Antibody Fv variants against a YbjN domain-containing protein

The target is a YbjN domain-containing protein from Actinomycetota: MIEEAHALIDAHLFGPINDEPAIQHVEYEAELRRWYVRFGCDGRDAATIYFDLHQRTLRHELYFLPAPEDQARKAELAIWVLQRNHDLYGTRFSMGPEGDIYLTGRLALEHLTVGELDRIIGVLYEVVERWFGAAVKIAYGPRT

The starting Fv, with its heavy (H:) and light (L:) chains each numbered sequentially: VH: QITLKESGPTLVKPTQTLTLTCTFSGFSLATSEYYVSWIRQPPGKALEWLASIVDDDRKTYNPSLKSRLTVTKDTSKNQVVLTMTNMDPVDTATYYCARRHGQHLDYWGQGTLVTVSS VL: DIQMTQSPSSLSTSVGDRVTITCRASQDIFILLAWYQQKPGKAPKLLIYDADILRSGVASRFSGSGSGTDFTFTISSLQPEDVATYFCQQSKRAPYTFGQGTKLEIK

A model of the two together, with the target as the first chain:
């Protein structure tokens, strides 16, 4: 199961995904069984997806936004990302213990396909493209 | 607030086995995803990564020390444990546990100095 | 093993000056590099990860750049509280090696 998953992920990420125009770099680290997929996007220089292969799951993570120091802004941002989660499929915003915002998810290896990898990458790309600018404005934008 | 605290002996004799415990607060080993590392720093010298353990119980070791290191977890006590055999005076260092998120160590314990001398 | 070569080994400069520290990997590590600050008697504190991402709560005068083998850490305007030793660490491949450190002091 894990060996078949590894081969599927590796072949797809280093092949078709690496050939996509928005994808800047694909990398693999063997000790963690982790792939990195870096893509360019509007509103920030780049974003990186981490795919961690575990015994029964493929876990993904993307660092989205640092926590603002202001507690009112932190609260507003937290509510805003929770509301966005209502309509997301296959990923979600989450808050780390330090207060930073991530996009995270898990996929059971028995459901892993090339199509699921494409969907995860696509939704992460779309979320960053669509919502990063608004999140920055909430967290760090001017107030009146 | 996530905190990590190292505990164990501060003085060990050559050839003895060192056992260090890292205790977590604000974070549950039983229910959370985690990656925990042990790092040491000899006085006045560079940091050296020793070992890591992941929530799915995968373990990695510094190849130069692999035969001497064991890392385990006790989720009921919220602890990670490092064992290092055949201690030598060159192993005198401050030992840290740290939590890893992604590729970075975002929470460190205060460190514990372990002196190895006869 | 991937060796991390950090320079300079020490640096003494004035408050308000721009500080630049470099780290070179013996092999390509992509962006998998972190910068830590360590004050005497304290644990290291993470400042920057993935070469250029500033950790939440870290002052904006700190920045990082680079990819591949050559990385740069910058303090845009040195403050008294920035007196410390700074380390890079690669996380591409075990053993996850650290640079030897740069001791930063104020004249």
């Amino acid at each position: 199961m894990i060996e078949e998953a590894h081969a599927l992920i590796d072949a797809h990420l280093f092949g078709p995904i690496n050939d996509e125009p928005a994808i800047q770099h694909v990398e693999y680290e063997a000790e963690l069984r982790r792939w990195y997929v870096r893509f360019g996007c509007d509103g920030r220089d780049a974003a990186t997806i981490y795919f961690d292969l575990h015994q029964r799951t493929l876990r993904h993570e993307l660092y989205f936004l640092p926590a603002p120091e202001d507690q009112a802004r932190k609260a507003e941002l937290a509510i805003w990302v929770l509301q966005r989660n209502h309509d997301l499929y296959g990923t979600r915003f989450s808050m780390g213990p330090e207060g930073d915002i991530y996009l995270t998810g898990r996929l059971a290896l028995e459901h892993l396909t090339v199509g699921e990898l494409d969907r995860i990458i696509g939704v992460l790309y779309e979320v960053v493209e669509r919502w990063f600018g608004a999140a920055v404005k909430i967290a760090y934008g001017p107030r009146t | 607030q996530i905190t990590l605290k190292e505990s164990g002996p501060t003085l060990v004799k050559p050839t003895q086995t060192l056992t260090l415990t890292c205790t977590f607060s604000g974070f549950s080993l039983a229910t959370s995803e985690y990656y925990v590392s042990w790092i040491r720093q000899p006085p006045g010298k560079a940091l050296e990564w020793l070992a890591s353990i992941v929530d799915d119980d995968r373990k990695t070791y510094n190849p130069s020390l692999k035969s001497r290191l064991t890392v385990t977890k006790d989720t009921s006590k919220n602890q990670v444990v490092l064992t290092m055999t055949n201690m030598d005076p060159v192993d005198t260092a401050t030992y840290y546990c740290a939590r890893r998120h992604g590729q970075h160590l975002d929470y460190w314990g205060q460190g514990t100095l372990v002196t190895v001398s006869s | 093993d991937i060796q991390m070569t950090q320079s300079p080994s020490s640096l003494s400069t004035s408050v308000g000056d721009r500080v630049t520290i470099t780290c070179r990997a013996s092999q390509d590590i992509f962006i998998l590099l972190a910068w830590y600050q360590q004050k005497p008697g304290k644990a290291p504190k993470l400042l920057i990860y993935d070469a250029d991402i500033l950790r939440s709560g870290v002052a904006s005068r700190f920045s990082g750049s680079g990819s591949g083998t050559d990385f740069t850490f910058t303090i845009s305007s040195l403050q008294p509280e920035d007196v410390a030793t700074y380390f890079c660490q690669q996380s591409k491949r075990a053993p996850y090696t650290f640079g030897q450190g740069t001791k930063l002091e104020i004249k």

Every structure and outcome here is a computed view of the interface, not something measured at the bench.

Round 1 makes two swaps in CDR-L1, L:F30Y/L:I31L. L:Phe30 rests against target His25 and Arg38, while L:Ile31 only grazes target Arg38 and Thr48. Predicted affinity is about level with the start, which remains the running best. The tyrosine contacts target His25 and Glu27, and the leucine takes over Arg38. H:Gln103 gains hydrogen bonds to target Thr48 and Glu61, but L:Tyr49 and L:Ile53 leave target Tyr63, so the changes may cancel.

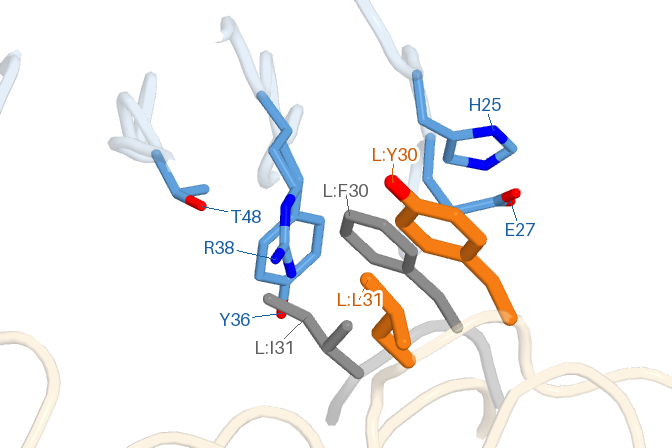
L:F30Y/L:I31L near target His25, Glu27 and Arg38, with old side chains gray, new ones orange and target residues blue. Dashes in these pictures mark polar contacts in a single prediction; some don't hold up in repeat predictions, and the text doesn't count them.

Round 2 tries L:F30R, replacing the ring on target His25 and Arg38 with a flexible, positive side chain. The result is a large predicted loss. The variant has no reliable pose to inspect, but giving up aromatic packing and placing a like charge beside target Arg38 are plausible causes.

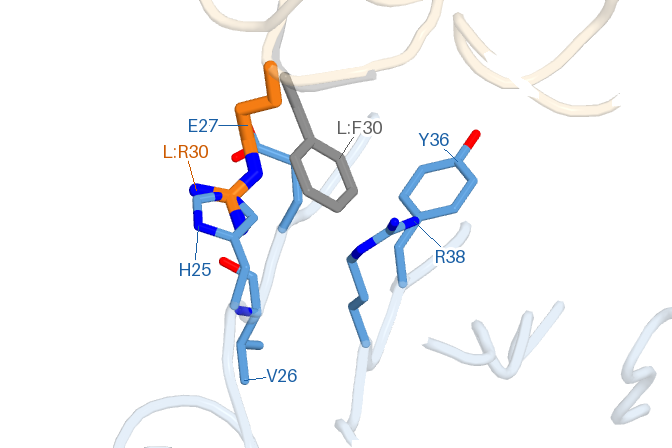
L:F30R laid onto the earlier design's pose, near target His25, Glu27 and Arg38.

Round 3 reverses a charge in CDR-H2 with H:R58D. H:Arg58 hydrogen-bonds to the backbone of target Leu32, though it also lies near the positive target Arg33. The modelled interface deteriorates sharply, leaving the Fv's placement uncertain. Aspartate looks like a natural partner for Arg33, but the arginine's reach and hydrogen-bond donors may matter more.

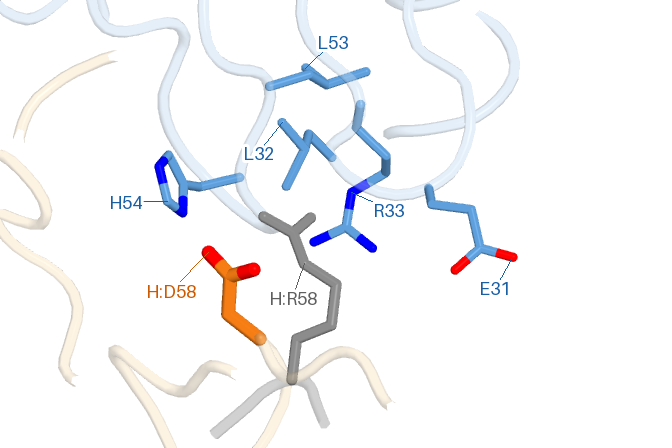
H:R58D beside target Leu32, Arg33 and His54.

Round 4 pairs that swap with one in CDR-H3, as H:R58D/H:G102W. H:Arg58 bonds to target Leu32, while H:Gly102 has no consistent contact. Predicted affinity falls far below the running best, again without a dependable pose. The aspartate alone already does this, so little can be said of the tryptophan except that it offers no rescue.

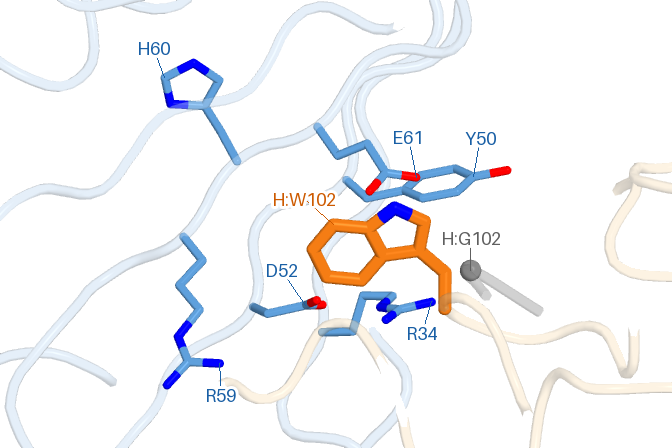
H:G102W laid onto the earlier design's pose, among target Arg34, Tyr50 and Glu61.

Round 5 tests H:R58T, putting a small neutral residue where arginine reaches the target Leu32 backbone. The swap is predicted to destabilize the complex severely, and no clear pose emerges. Because threonine is uncharged, negative charge alone is unlikely to explain round 3. Losing the long, positive side chain fits both results.

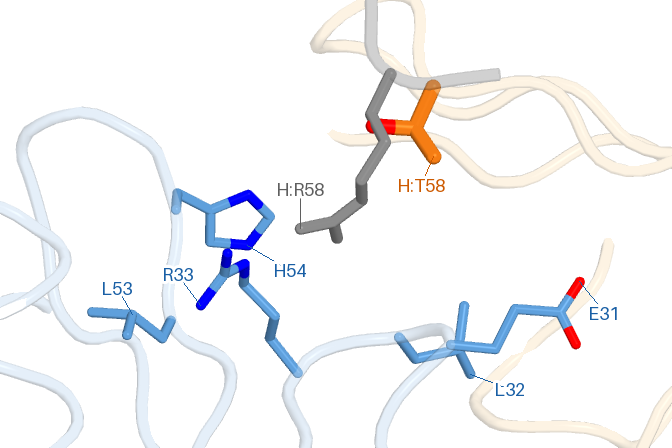
H:R58T beside target Leu32, Arg33 and His54.

Round 6 moves to CDR-L2 with L:S56R. The serine hydrogen-bonds to target Asp100 and the backbone of target Ala67. The modelled interaction gets weaker. The arginine forms a salt bridge with Asp100 and bonds to the target Glu98 backbone, but loses the Ala67 bond and approaches target Lys74. Repulsion and the cost of ordering a long side chain may outweigh the new contacts.

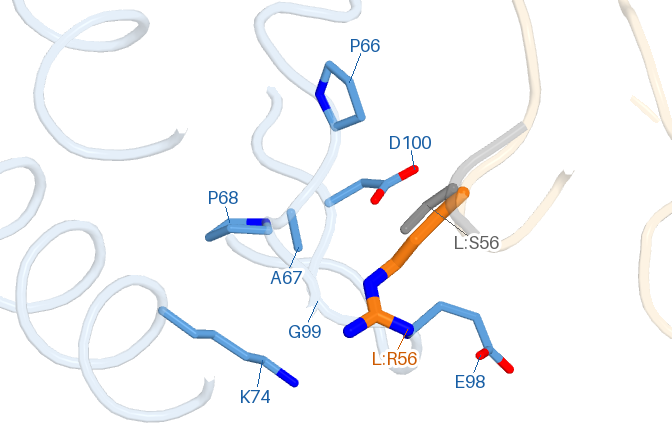
L:S56R among target Ala67, Lys74, Glu98 and Asp100.

Round 7 applies L:F30W to the phenylalanine lying on target His25 and Arg38. Predicted affinity increases greatly, and this variant becomes the running best. The tryptophan keeps both contacts and extends to target Glu27 and Tyr36. Elsewhere, L:Lys92 gains a hydrogen bond to the target Tyr28 backbone, and L:Tyr49 leaves target Tyr63. The broad indole probably spans this patch of strands more fully than phenylalanine or tyrosine can.

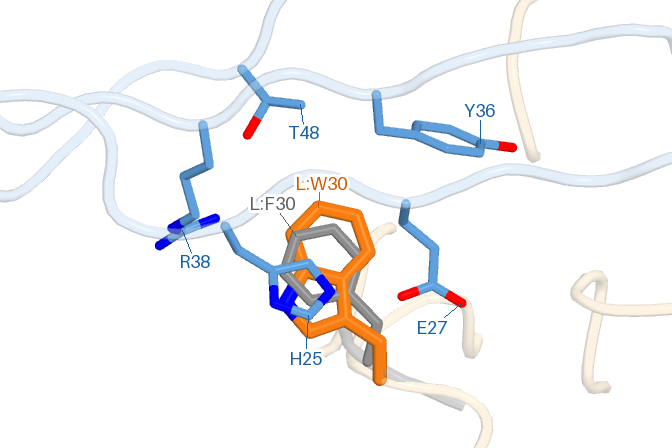
L:F30W with target His25, Glu27, Tyr36 and Arg38.

Round 8 introduces H:V54N in CDR-H2, where the valine just brushes target His54. The modelled interaction is essentially unchanged, and the swap is not kept. Asparagine is equally peripheral, which may explain the indifference. H:Arg58 trades its bond to target Leu32 for packing against target Arg33, suggesting that its value goes beyond that particular bond.

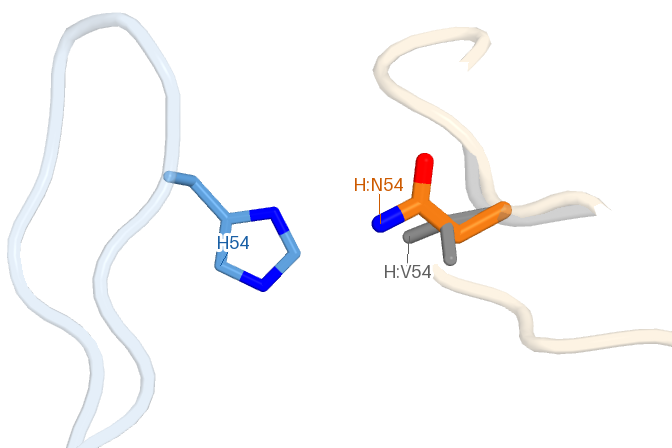
H:V54N next to target His54.

Round 9 combines H:D55N/L:S56M. H:Asp55 forms a salt bridge with target Arg59, and L:Ser56 hydrogen-bonds to target Asp100. A large predicted loss follows, with no trustworthy pose. One swap removes a charge and the other a hydroxyl, so either or both could be responsible.

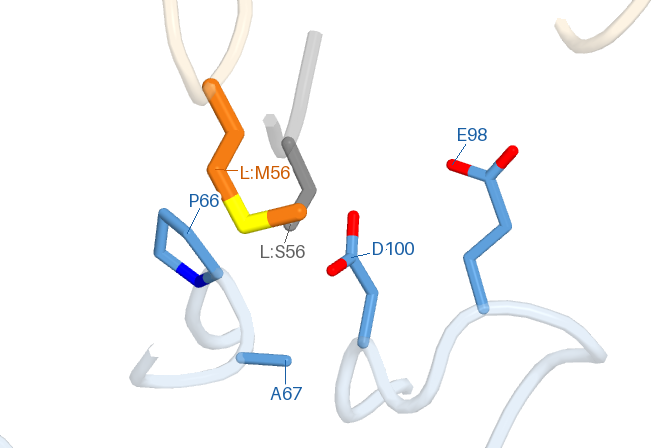
L:S56M near target Ala67, Glu98 and Asp100.

Round 10 tries H:H101R/L:R93N, in CDR-H3 and CDR-L3. H:His101 hydrogen-bonds to target Glu61 and leans on target Tyr102, while L:Arg93 skims target Glu29. Predicted affinity holds about steady, so the running best stands. H:Arg101 makes a salt bridge with Glu61 but gives up Tyr102, perhaps an even trade, and L:Asn93 stays marginal.

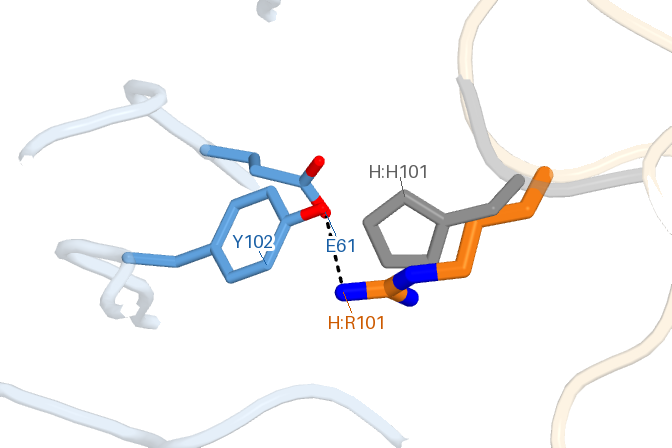
H:H101R with target Glu61 and Tyr102.

Round 11 shortens a CDR-H3 side chain with H:Q103S. The glutamine lies against target Tyr36 and hydrogen-bonds to it. The modelled interface improves, and the swap joins L:F30W in the running best. Serine makes only glancing contact with target Arg34, Tyr36 and Tyr50, while H:Arg58 gains packing on target Leu32. These contacts do not readily explain the gain, though a smaller residue may let the loop settle more easily.

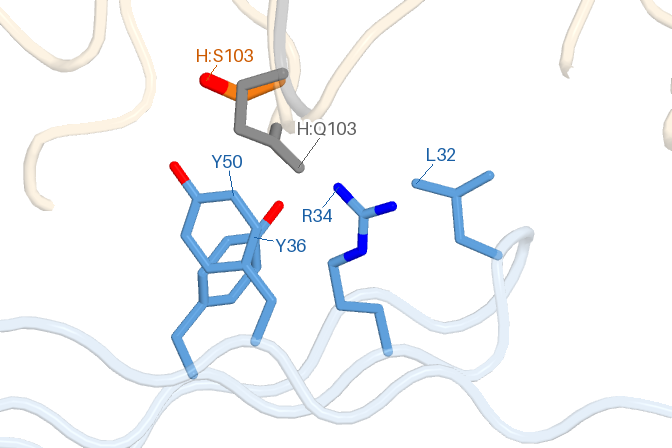
H:Q103S among target Arg34, Tyr36 and Tyr50.

Round 12 tests H:E33D/L:Y96F. H:Glu33, in CDR-H1, forms salt bridges with target Arg59 and Arg106 and lies along Arg59. L:Tyr96, in CDR-L3, touches and hydrogen-bonds to target Glu29. Predicted affinity decreases. The shorter aspartate keeps the salt bridges without the packing, and phenylalanine contacts target Glu29 and Glu31 without the hydrogen bond. Either missing interaction could account for the result.

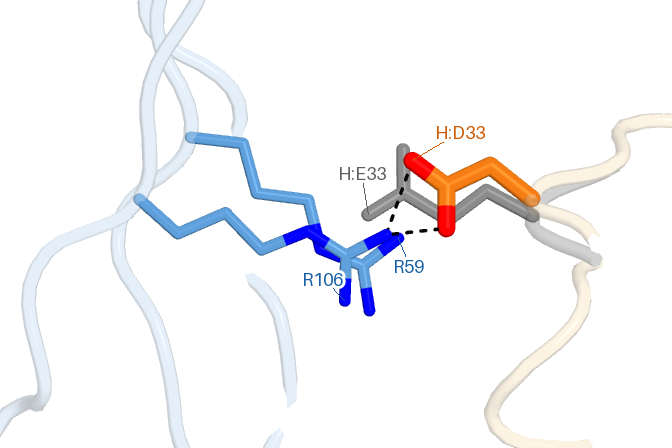
H:E33D facing target Arg59 and Arg106.

Round 13 makes H:T60I/H:G102M. H:Thr60, in CDR-H2, sits against target Glu31, and H:Gly102 now makes a backbone hydrogen bond to target Arg34. The pair is predicted to stabilize the complex, and both swaps enter the running best. Isoleucine stays on Glu31, while methionine keeps the backbone bond and reaches target Tyr50, Glu61 and Tyr102. Hydrogen bonds also appear from H:Ser103 to target Tyr50 and from the L:Ala94 backbone to target Glu31. Filling the space left by glycine is a plausible benefit, but neither swap is tested alone.

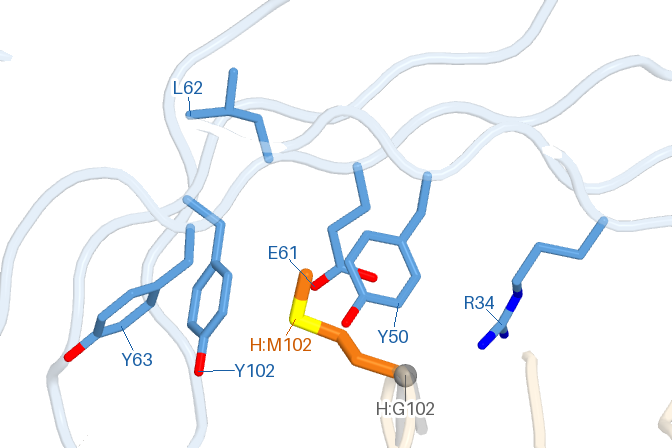
H:G102M among target Arg34, Tyr50, Glu61 and Tyr102.

Round 14 replaces two tyrosines with H:Y35S/L:Y96L. H:Tyr35, in CDR-H1, presses on target Leu32, and L:Tyr96 hydrogen-bonds to target Glu29. The modelled interaction gets weaker. Serine scarcely reaches Leu32, and the new leucine finds no lasting contact. H:Asp55 and H:Asp56 also lose their salt bridges to target Arg59 and Arg33, respectively, so one or both rings may help position the neighboring loops.

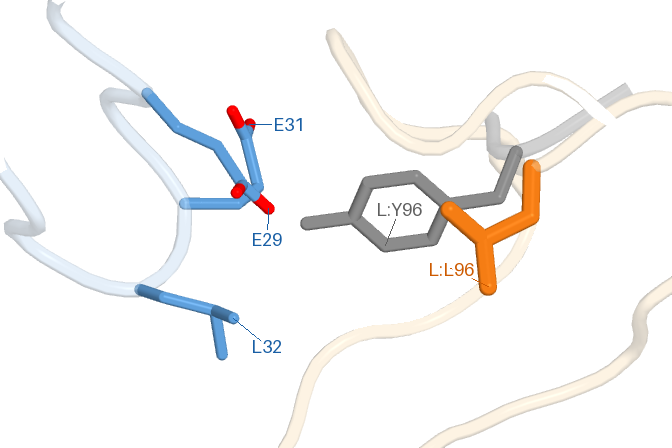
L:Y96L near target Glu29, Glu31 and Leu32.

Round 15 tries L:Y96W alone, exchanging the tyrosine bonded to target Glu29 for a larger ring. There is no clear predicted gain or loss, and tyrosine stays. Tryptophan preserves the hydrogen bond and adds packing on target Glu31 and Leu32. That may be offset by the loss of H:Arg100's salt bridge to Glu29 and L:Ala94's backbone bond to Glu31.

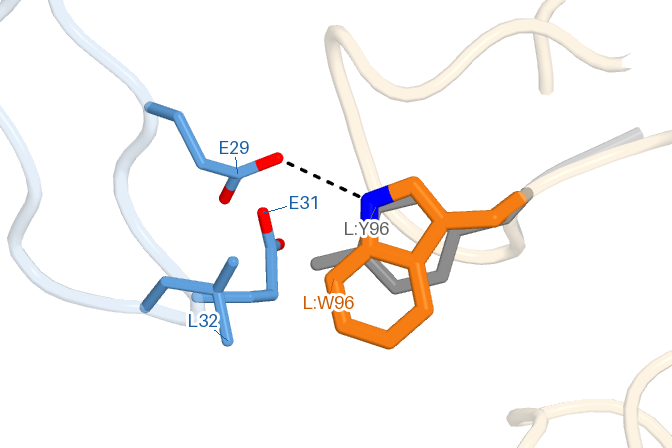
L:Y96W near target Glu29, Glu31 and Leu32.

Round 16 applies H:M102L to the methionine nestled against target Tyr50, Glu61 and Tyr102. Predicted affinity is about the same, so methionine is retained. Leucine keeps the backbone bond to target Arg34 and the packing on Tyr50 and Glu61, which suggests that reaching Tyr102 from here is dispensable.

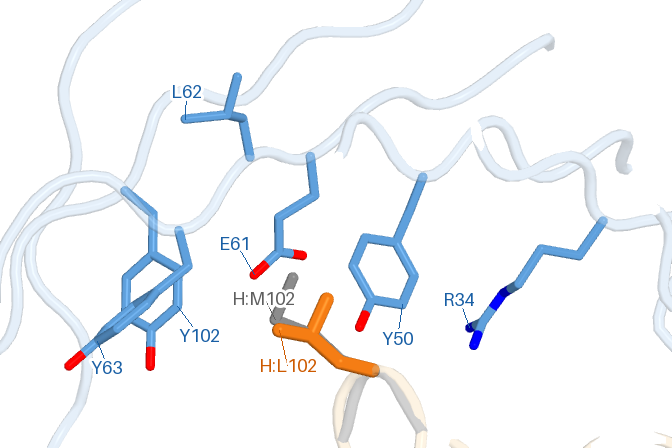
H:M102L among target Arg34, Tyr50, Glu61 and Tyr102.

The overall best is the round 13 design, carrying H:T60I/H:G102M/H:Q103S/L:F30W, with a confidently modelled interface and a large predicted gain over the start: VH: QITLKESGPTLVKPTQTLTLTCTFSGFSLATSEYYVSWIRQPPGKALEWLASIVDDDRKIYNPSLKSRLTVTKDTSKNQVVLTMTNMDPVDTATYYCARRHMSHLDYWGQGTLVTVSS VL: DIQMTQSPSSLSTSVGDRVTITCRASQDIWILLAWYQQKPGKAPKLLIYDADILRSGVASRFSGSGSGTDFTFTISSLQPEDVATYFCQQSKRAPYTFGQGTKLEIK

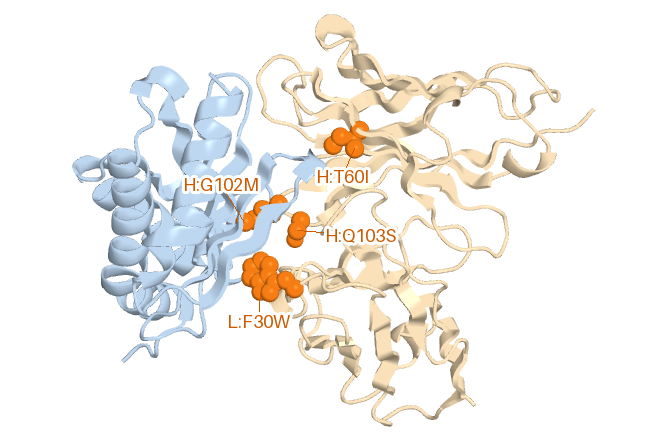
The whole final complex, with the target pale blue, the binder pale orange and side chains that differ from the start as orange spheres.

Against this target, the predictions most clearly favor a broad aromatic, L:Trp30, over target His25, Glu27, Tyr36 and Arg38, and the long H:Arg58 beside target Leu32 and Arg33. In CDR-H3 they favor the small H:Ser103 and accept methionine or leucine at H:102 against target Tyr50 and Glu61, although the gain over glycine is seen only together with H:Ile60.

They also favor keeping the acids H:Glu33 and H:Asp55 facing target Arg59, the ring of H:Tyr35 on target Leu32, and an aromatic hydrogen-bond donor at L:96 for target Glu29, though the losses at these positions all come from paired swaps. The compact hydroxyl of L:Ser56 suits target Asp100. The changes tried at H:54, H:101 and L:93 make little predicted difference. The predictions disfavor short replacements for H:Arg58, and arginine at L:30 or L:56, where the target already has a positive charge nearby.